Substitutions in an antibody Fv designed against a cupin domain protein

The target was a cupin type-2 domain-containing protein from Gammaproteobacteria. Its site spread across several beta strands, the neighbouring loops and a helix near the N-terminus. All structures and binding outcomes here were computed, and none came from an assay.

Target sequence: MEQTNVAKQWAGRGFSCAIWTDPPGRVWADFVHDADEIVMLIDGEIEVSFRGRTLHPQPGEEVLIPAGTSHTVRNIGKTTNHWYCGYRLARSE

Starting Fv: VH: QVQLVQSGAEVKKTGSSVKVSCKASGYGFDIDNVHWVRQAPGQALEWMGHFDDEEDEAKYNDKFKGRVTLTVDRSMSTAYMELSSLRSEDTAMYYCKTDGPGVSYWGQGTMVTVSS VL: DIVMTQSPDSLAVSLGERATINCKSSQSLYNPGSLINELTWYQQKPGQPPKLLIYWALFRASGVPDRFSGSGSGTDFTLTISSLQAEDVAVYYCQNNYSSPYTFGQGTKVEIK

Folding the sequences together gives this model.
Amino acid sequence: MEQTNVAKQWAGRGFSCAIWTDPPGRVWADFVHDADEIVMLIDGEIEVSFRGRTLHPQPGEEVLIPAGTSHTVRNIGKTTNHWYCGYRLARSE
Amino acid sequence: QVQLVQSGAEVKKTGSSVKVSCKASGYGFDIDNVHWVRQAPGQALEWMGHFDDEEDEAKYNDKFKGRVTLTVDRSMSTAYMELSSLRSEDTAMYYCKTDGPGVSYWGQGTMVTVSS
Amino acid sequence: DIVMTQSPDSLAVSLGERATINCKSSQSLYNPGSLINELTWYQQKPGQPPKLLIYWALFRASGVPDRFSGSGSGTDFTLTISSLQAEDVAVYYCQNNYSSPYTFGQGTKVEIK
Repeated sequence: MEQTNVAKQWAGRGFSCAIWTDPPGRVWADFVHDADEIVMLIDGEIEVSFRGRTLHPQPGEEVLIPAGTSHTVRNIGKTTNHWYCGYRLARSE
Repeated sequence: QVQLVQSGAEVKKTGSSVKVSCKASGYGFDIDNVHWVRQAPGQALEWMGHFDDEEDEAKYNDKFKGRVTLTVDRSMSTAYMELSSLRSEDTAMYYCKTDGPGVSYWGQGTMVTVSS
Repeated sequence: DIVMTQSPDSLAVSLGERATINCKSSQSLYNPGSLINELTWYQQKPGQPPKLLIYWALFRASGVPDRFSGSGSGTDFTLTISSLQAEDVAVYYCQNNYSSPYTFGQGTKVEIK
């Protein structure tokens, strides 16, 4: 896969960058990752919930989810969405 | 709670076909991008193919030479794997699975026993 | 096809000691666009489906104890269990997720010595 501008920016910050595609109504509930995660909507609608917060970021807005934090990602729209998901590649010691 | 629930065990004769179903259950999780993996008794896992929801078509491991057909019924949230021209070496546990960000959901497995 | 070769085929380790499992791929699993090695580790206990353990070579799946860690890049990958517990007796598989067919290694059986 060739790098996008987002992938290049995230690589410079030490993050991976993958694209996810979710059909309407998809829920990824109560995930926990051992690395910091960035979520950023490309198109459609997305809901990101963690630490008692519920966010509806617009396309291009980054949401940072700290390592070890339970979070839920939903496609709340009526269309398929696409979003970037990146994980910090180097674990802090 | 997301679960993939597969159809029950099958006993088949050589030369026949088997069709295994895999139904997603759980709020907010319709069946999507299902992979099929099999495991003969005491053997390693073997990838058979997957249904690519974006292209709306199946992709197969060439090892099976067109004996496998993968389909999806989105109205039933159910994926299907059909294996034709069964041989004794097709005796295996057949699994469906789907992956998400940092998660993998597997069906419970369907034992298919092929005898002459 | 990418061939995945695990070593050893079986391993006996005393409780509380380190277990190390190697996986080699016949070609690189590194995606320079994402900076990810598309290598997955699974644990399979008798009578159960495989369970995701490590994804993208490095990251523990949710609920996986921190005694499990993954490392490596390119063609050489390692799964480490830092302090073996009785419940870790299982067969471990690596899988190529880089390109179809998404092949598995032959498996490594871990037992208590």

H: and L: mark the binder's heavy and light chains, each numbered sequentially rather than by an antibody scheme. Residues without a prefix belong to the target. Each step was made on the baseline, meaning the best design up to that point.

Step 1 was L:R60L in CDR-L2. L:Arg60 had packed against Asp34 and formed a salt bridge with it, while lying near the like-charged Arg91. So here's the deal with this variant: it was predicted to bind worse. Leucine only grazed Asp34, and the backbone hydrogen bond from L:Pro32 to Gln3 also went. The salt bridge was probably worth more than any relief from repulsion, and the baseline kept its arginine.

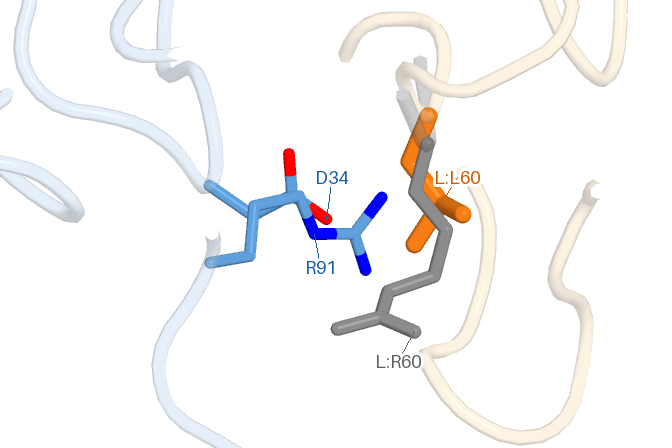
L:R60L beside the target's Asp34 and Arg91, with the old side chain gray, the new one orange and target residues blue. Only one of the repeated predictions is pictured each time, with dashes for its possible hydrogen bonds; the description keeps to bonds found in a majority of the models.

Step 2 made H:D30T in CDR-H1, where the aspartate had a backbone hydrogen bond to Arg26. Predicted binding surpassed that of the baseline, and the substitution was carried forward. Threonine kept the same bond, so the contacts did not explain the gain, though the negative charge was evidently dispensable.

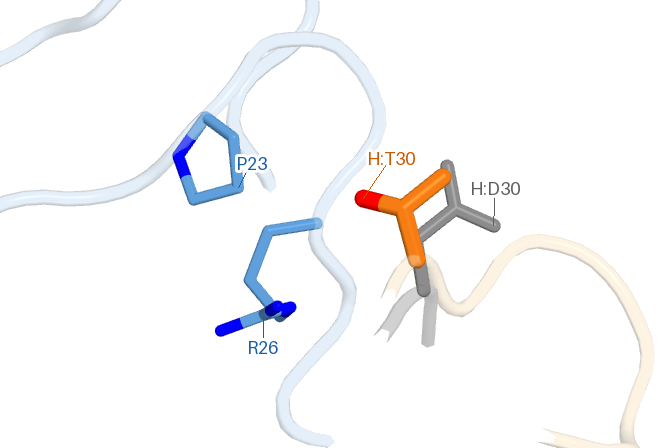
H:D30T near the target's Pro23 and Arg26.

Step 3 combined L:S34F + L:L35R in CDR-L1. L:Ser34 had hydrogen-bonded to Cys17, backbone to backbone, and L:Leu35 had packed against Ala11 and Leu89. With both changes, predicted affinity fell steeply, and the pair was dropped. The model could no longer place the Fv reliably. A charge on that nonpolar patch or a bulky ring beside the backbone pairing could have been responsible.

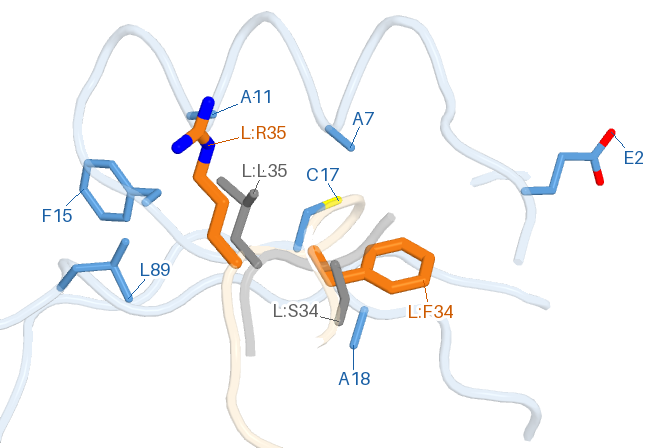
L:S34F + L:L35R with target residues including Ala11, Cys17 and Leu89.

Step 4 tried H:G100S + L:L35F. H:Gly100 in CDR-H3 had brushed Trp20 and Trp28, while L:Leu35 had its contacts with Ala11 and Leu89. With these installed, the Fv was a far inferior binder in the prediction, with no dependable binding arrangement, and the baseline stood. Both substitutions added bulk, so crowding was plausible at either place.

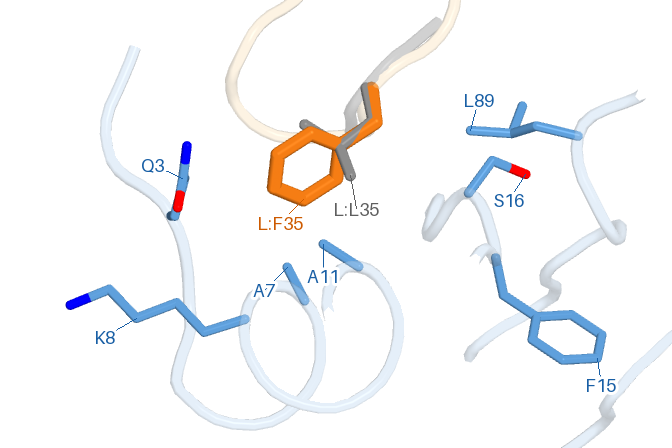
L:L35F with target residues including Ala11, Phe15 and Leu89.

Step 5 was L:Y55S + L:R60L. The framework residue L:Tyr55 had hydrogen-bonded to His33 and Tyr87 and packed against the latter, and L:Arg60 had paired with Asp34. This variant was expected to bind worse and was set aside. Neither new residue held a steady contact, and H:Val103 lost its packing on Trp28. Since L:R60L had already hurt alone, the serine's share was unclear.

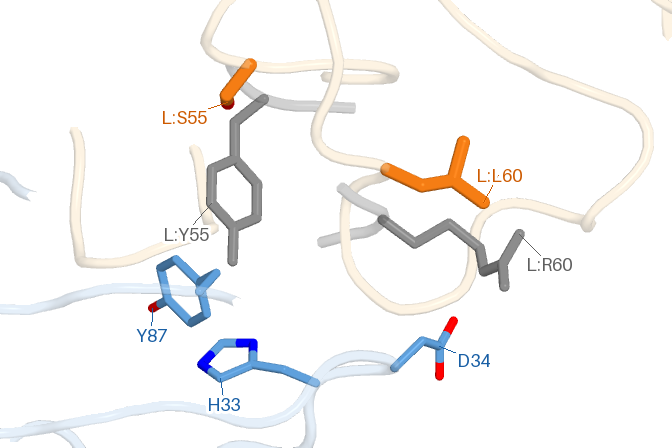
L:Y55S + L:R60L near the target's His33, Asp34 and Tyr87.

Step 6 made H:G100P, replacing the glycine that lightly touched Trp20 and Trp28. Computed binding trailed the baseline by a wide margin, so glycine stayed. No trustworthy complex emerged. The loop may have needed glycine's small size or backbone freedom, which would also fit the serine-containing variant in step 4.

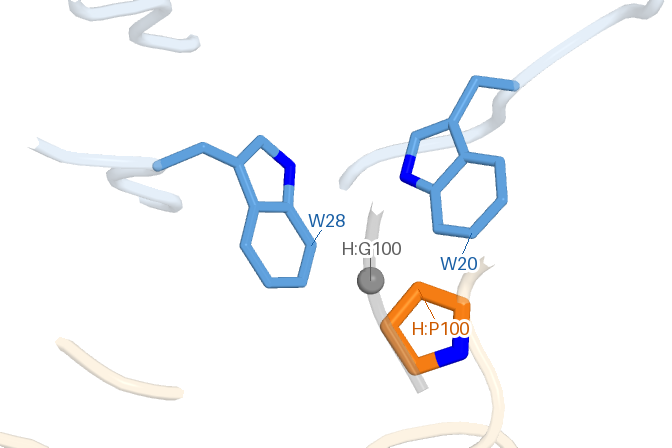
H:G100P laid onto the earlier design's pose, beside the target's Trp20 and Trp28.

Step 7 paired L:G33I + L:E38Y in CDR-L1. L:Gly33 had skimmed Glu2, Gln3, Ala7 and Cys17, and L:Glu38 had no lasting target contact. Predicted affinity climbed, and both joined the baseline. The isoleucine only brushed Thr4 and Ala7, and the tyrosine made no steady contact either. An effect on loop shape was possible, but the contacts offered no explanation, and neither substitution was tested alone.

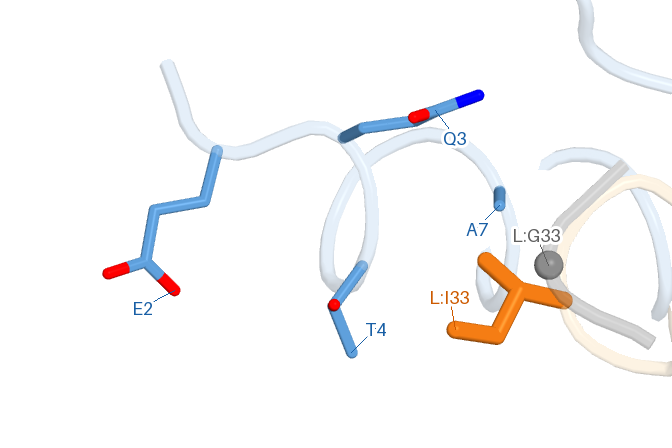
L:G33I near the target's Glu2, Gln3, Thr4 and Ala7.

Step 8 was H:Y105S in CDR-H3, where the tyrosine had made glancing contact with Trp28 and Phe31. With serine installed, the Fv was modelled as an inferior binder, and tyrosine was retained. Serine had no steady hold on the target, and H:Phe29 stopped packing on Trp28, although H:Gln1 gained a hydrogen bond to the backbone of Ala29. The tyrosine ring may have supported the aromatic cluster around it.

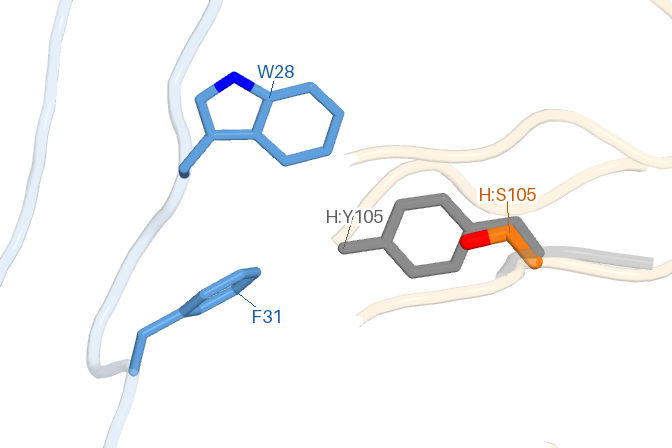
H:Y105S beside the target's Trp28 and Phe31.

Step 9 made H:F29R in CDR-H1, replacing a ring that had packed against Arg26 and Trp28. The prediction was that this variant bound worse, so it was discarded. Arginine found no stable contact, and the backbone bond between H:Gly28 and Val27 disappeared. New packing of H:Thr30 on Pro23 and a hydrogen bond from H:Glu54 to Thr21 did not compensate. Losing the ring and putting a positive charge near Arg26 probably unsettled the loop.

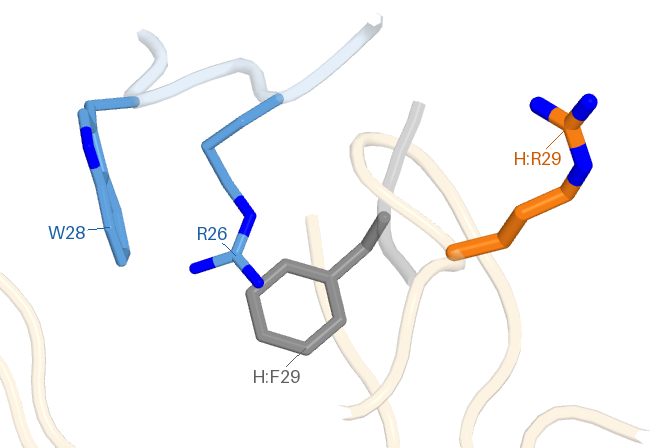
H:F29R beside the target's Arg26 and Trp28.

Step 10 combined H:P101V + L:Y55S. H:Pro101 in CDR-H3 had packed against Trp20, Trp28 and Trp83, and L:Tyr55 had engaged His33 and Tyr87. Predicted binding fell far behind the baseline, which stayed unchanged. The docking became uncertain. Two rings that met target aromatics were removed together, so the blame could not be divided.

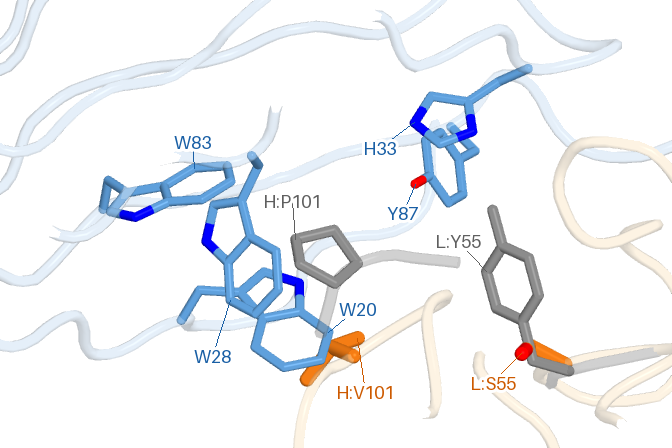
H:P101V + L:Y55S laid onto the earlier design's pose, with the target's Trp20, Trp28, His33, Trp83 and Tyr87.

Step 11 tried H:D99W + L:Y102L. H:Asp99 in CDR-H3 had only grazed Trp20 and Trp28, and L:Tyr102 in CDR-L3 had no steady target contact. Computed affinity rose, and the pair entered the baseline. The new tryptophan packed against Trp20, while the leucine had no regular contact. An indole likely suited this aromatic surface better than a carboxylate, though the leucine could have contributed indirectly.

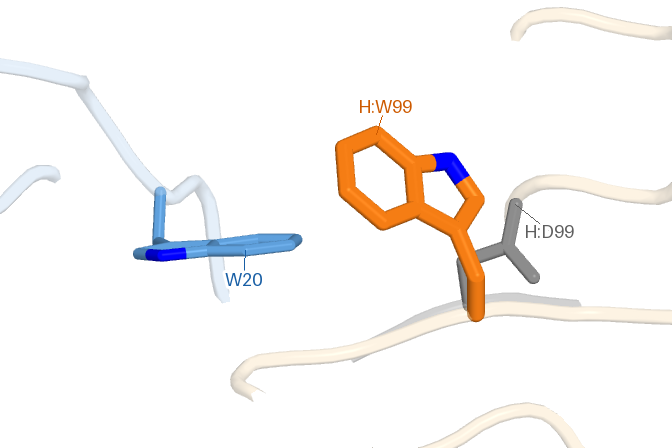
H:D99W beside the target's Trp20.

Step 12 was H:Y27W in CDR-H1. H:Tyr27 had packed on Val27 and hydrogen-bonded to Arg74. With tryptophan there, the Fv was predicted to be a much poorer binder, and the change was not kept. The larger ring scarcely reached Val27 and made no bond to Arg74, although H:Glu54 gained one to Thr21. The position seemed to need tyrosine's shape and hydroxyl more than aromatic character alone.

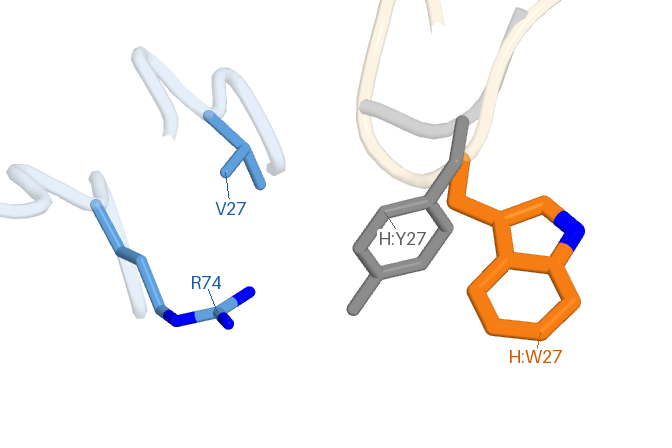
H:Y27W beside the target's Val27 and Arg74.

Step 13 made L:S62T in CDR-L2, where serine had lightly touched Asp30, Phe31 and Val32. So here's the deal with this one: it was predicted to bind about the same, and the baseline kept serine. Threonine formed a hydrogen bond to the backbone of Val32. Such a bond can simply replace one to water, which may be why it brought no clear gain.

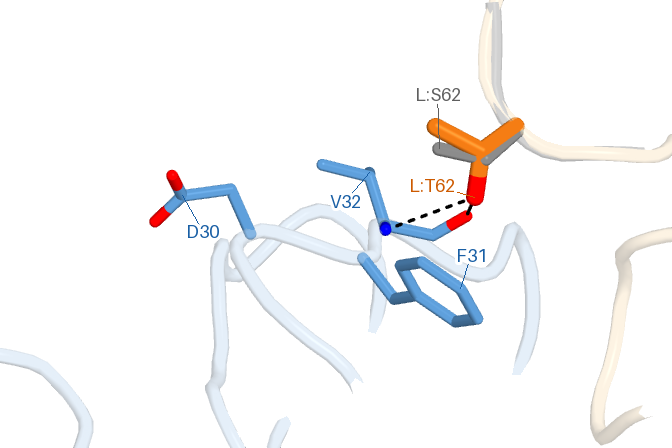
L:S62T near the target's Asp30, Phe31 and Val32.

Step 14 was L:L35Y, at the leucine that packed against Ala11 and Leu89. Modelled binding trailed that of the baseline, and leucine remained. Tyrosine packed on Ala7 and Ala11 but no longer on Leu89, while L:Ile33 gained packing on Gln3. Leucine's compact, branched shape probably fitted better between the helix and Leu89.

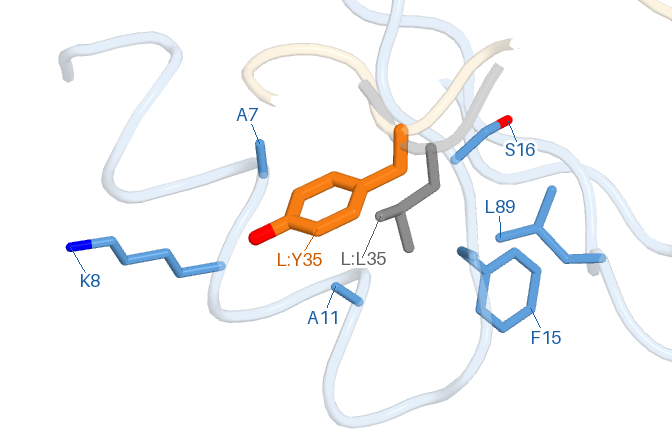
L:L35Y with target residues including Ala7, Ala11 and Leu89.

Step 15 made H:P101Q, replacing the proline nestled against Trp20, Trp28 and Trp83. Predicted affinity dropped sharply, so proline stayed. The model produced no convincing complex. Proline both stiffens a loop and packs well on indole faces, and losing those properties would fit this result and the valine-containing variant in step 10.

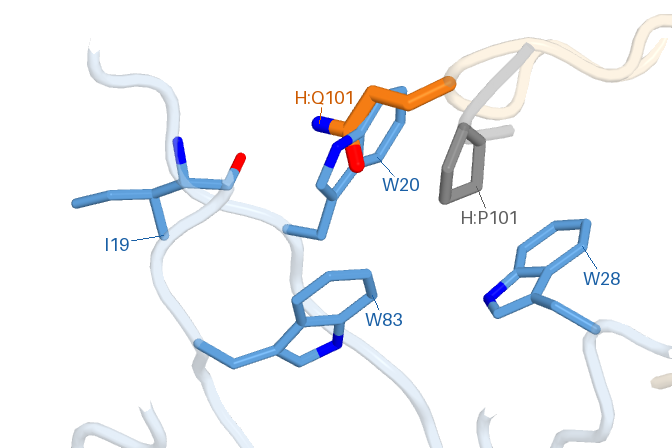
H:P101Q laid onto the earlier design's pose, with the target's Ile19, Trp20, Trp28 and Trp83.

Step 16 paired H:G28L + L:L35Y. H:Gly28 in CDR-H1 had made a backbone-to-backbone hydrogen bond with Val27, and L:Leu35 had lain against Ala11 and Leu89. Together they gave a far inferior binder by prediction, with no reliable placement, and were dropped. The loss exceeded that from L:L35Y alone, suggesting that a side chain at H:28 disturbed the close backbone approach.

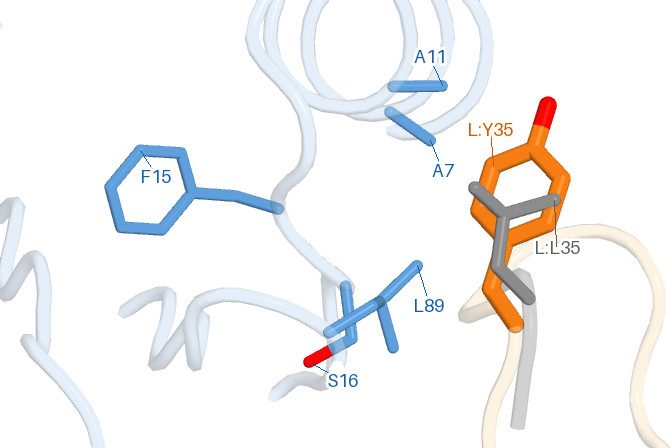
L:L35Y with target residues including Ala11, Phe15 and Leu89.

Step 17 was H:G102R + L:L35G. H:Gly102 in CDR-H3 had brushed Phe31 and His33, and L:Leu35 had covered Ala11 and Leu89. This variant was expected to bind far worse, and the baseline stood. Its position on the target was left uncertain. Arginine may have crowded the loop, and glycine left no side chain for the nonpolar patch, but the effects were not separated.

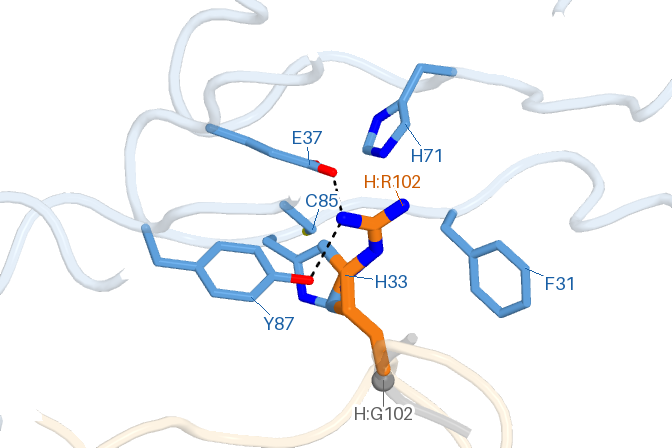
H:G102R with target residues including Phe31, His33 and Tyr87.

The best design overall came from step 11 and carried H:D30T + H:D99W + L:G33I + L:E38Y + L:Y102L. It was predicted to bind far better than the start, with a confidently modelled interface.

Final Fv: VH: QVQLVQSGAEVKKTGSSVKVSCKASGYGFTIDNVHWVRQAPGQALEWMGHFDDEEDEAKYNDKFKGRVTLTVDRSMSTAYMELSSLRSEDTAMYYCKTWGPGVSYWGQGTMVTVSS VL: DIVMTQSPDSLAVSLGERATINCKSSQSLYNPISLINYLTWYQQKPGQPPKLLIYWALFRASGVPDRFSGSGSGTDFTLTISSLQAEDVAVYYCQNNYSSPLTFGQGTKVEIK

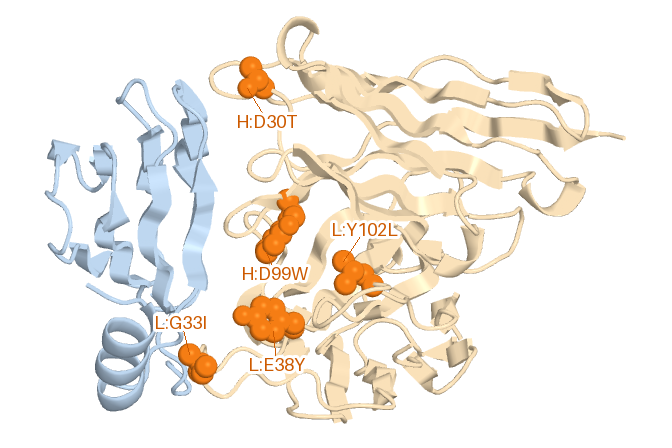
The whole final complex, with the target pale blue, the binder pale orange and side chains that differ from the start as orange spheres.

The predictions favored a nonpolar CDR-H3 against the target's aromatic residues: H:Pro101 on Trp20, Trp28 and Trp83, H:Val103 on Trp28 and Phe31, and H:Trp99, introduced with L:Leu102, on Trp20. H:Tyr105 mattered despite its light contact. In CDR-H1 they favored tyrosine at H:27 for Val27 and Arg74, glycine at H:28 for backbone pairing, phenylalanine at H:29 for Arg26 and Trp28, and threonine over aspartate at H:30. H:Asp32 supplied a salt bridge to Arg26 but was never varied.

On the light chain, the favored design kept the backbone bond from L:Ser34 to Cys17, leucine at L:35 for Ala11 and Leu89, aromatics at L:55, L:56 and L:59 around Tyr87, and a positive charge at L:60 for Asp34. L:Ile33 and L:Tyr38 helped as a pair, for unclear reasons. The predictions argued against replacing H:Pro101 or L:Leu35, enlarging H:Tyr27, putting a positive charge at H:29, or removing the Asp34 salt bridge. They also argued for caution at the glycines H:28, H:100 and H:102, although only H:100 was changed on its own.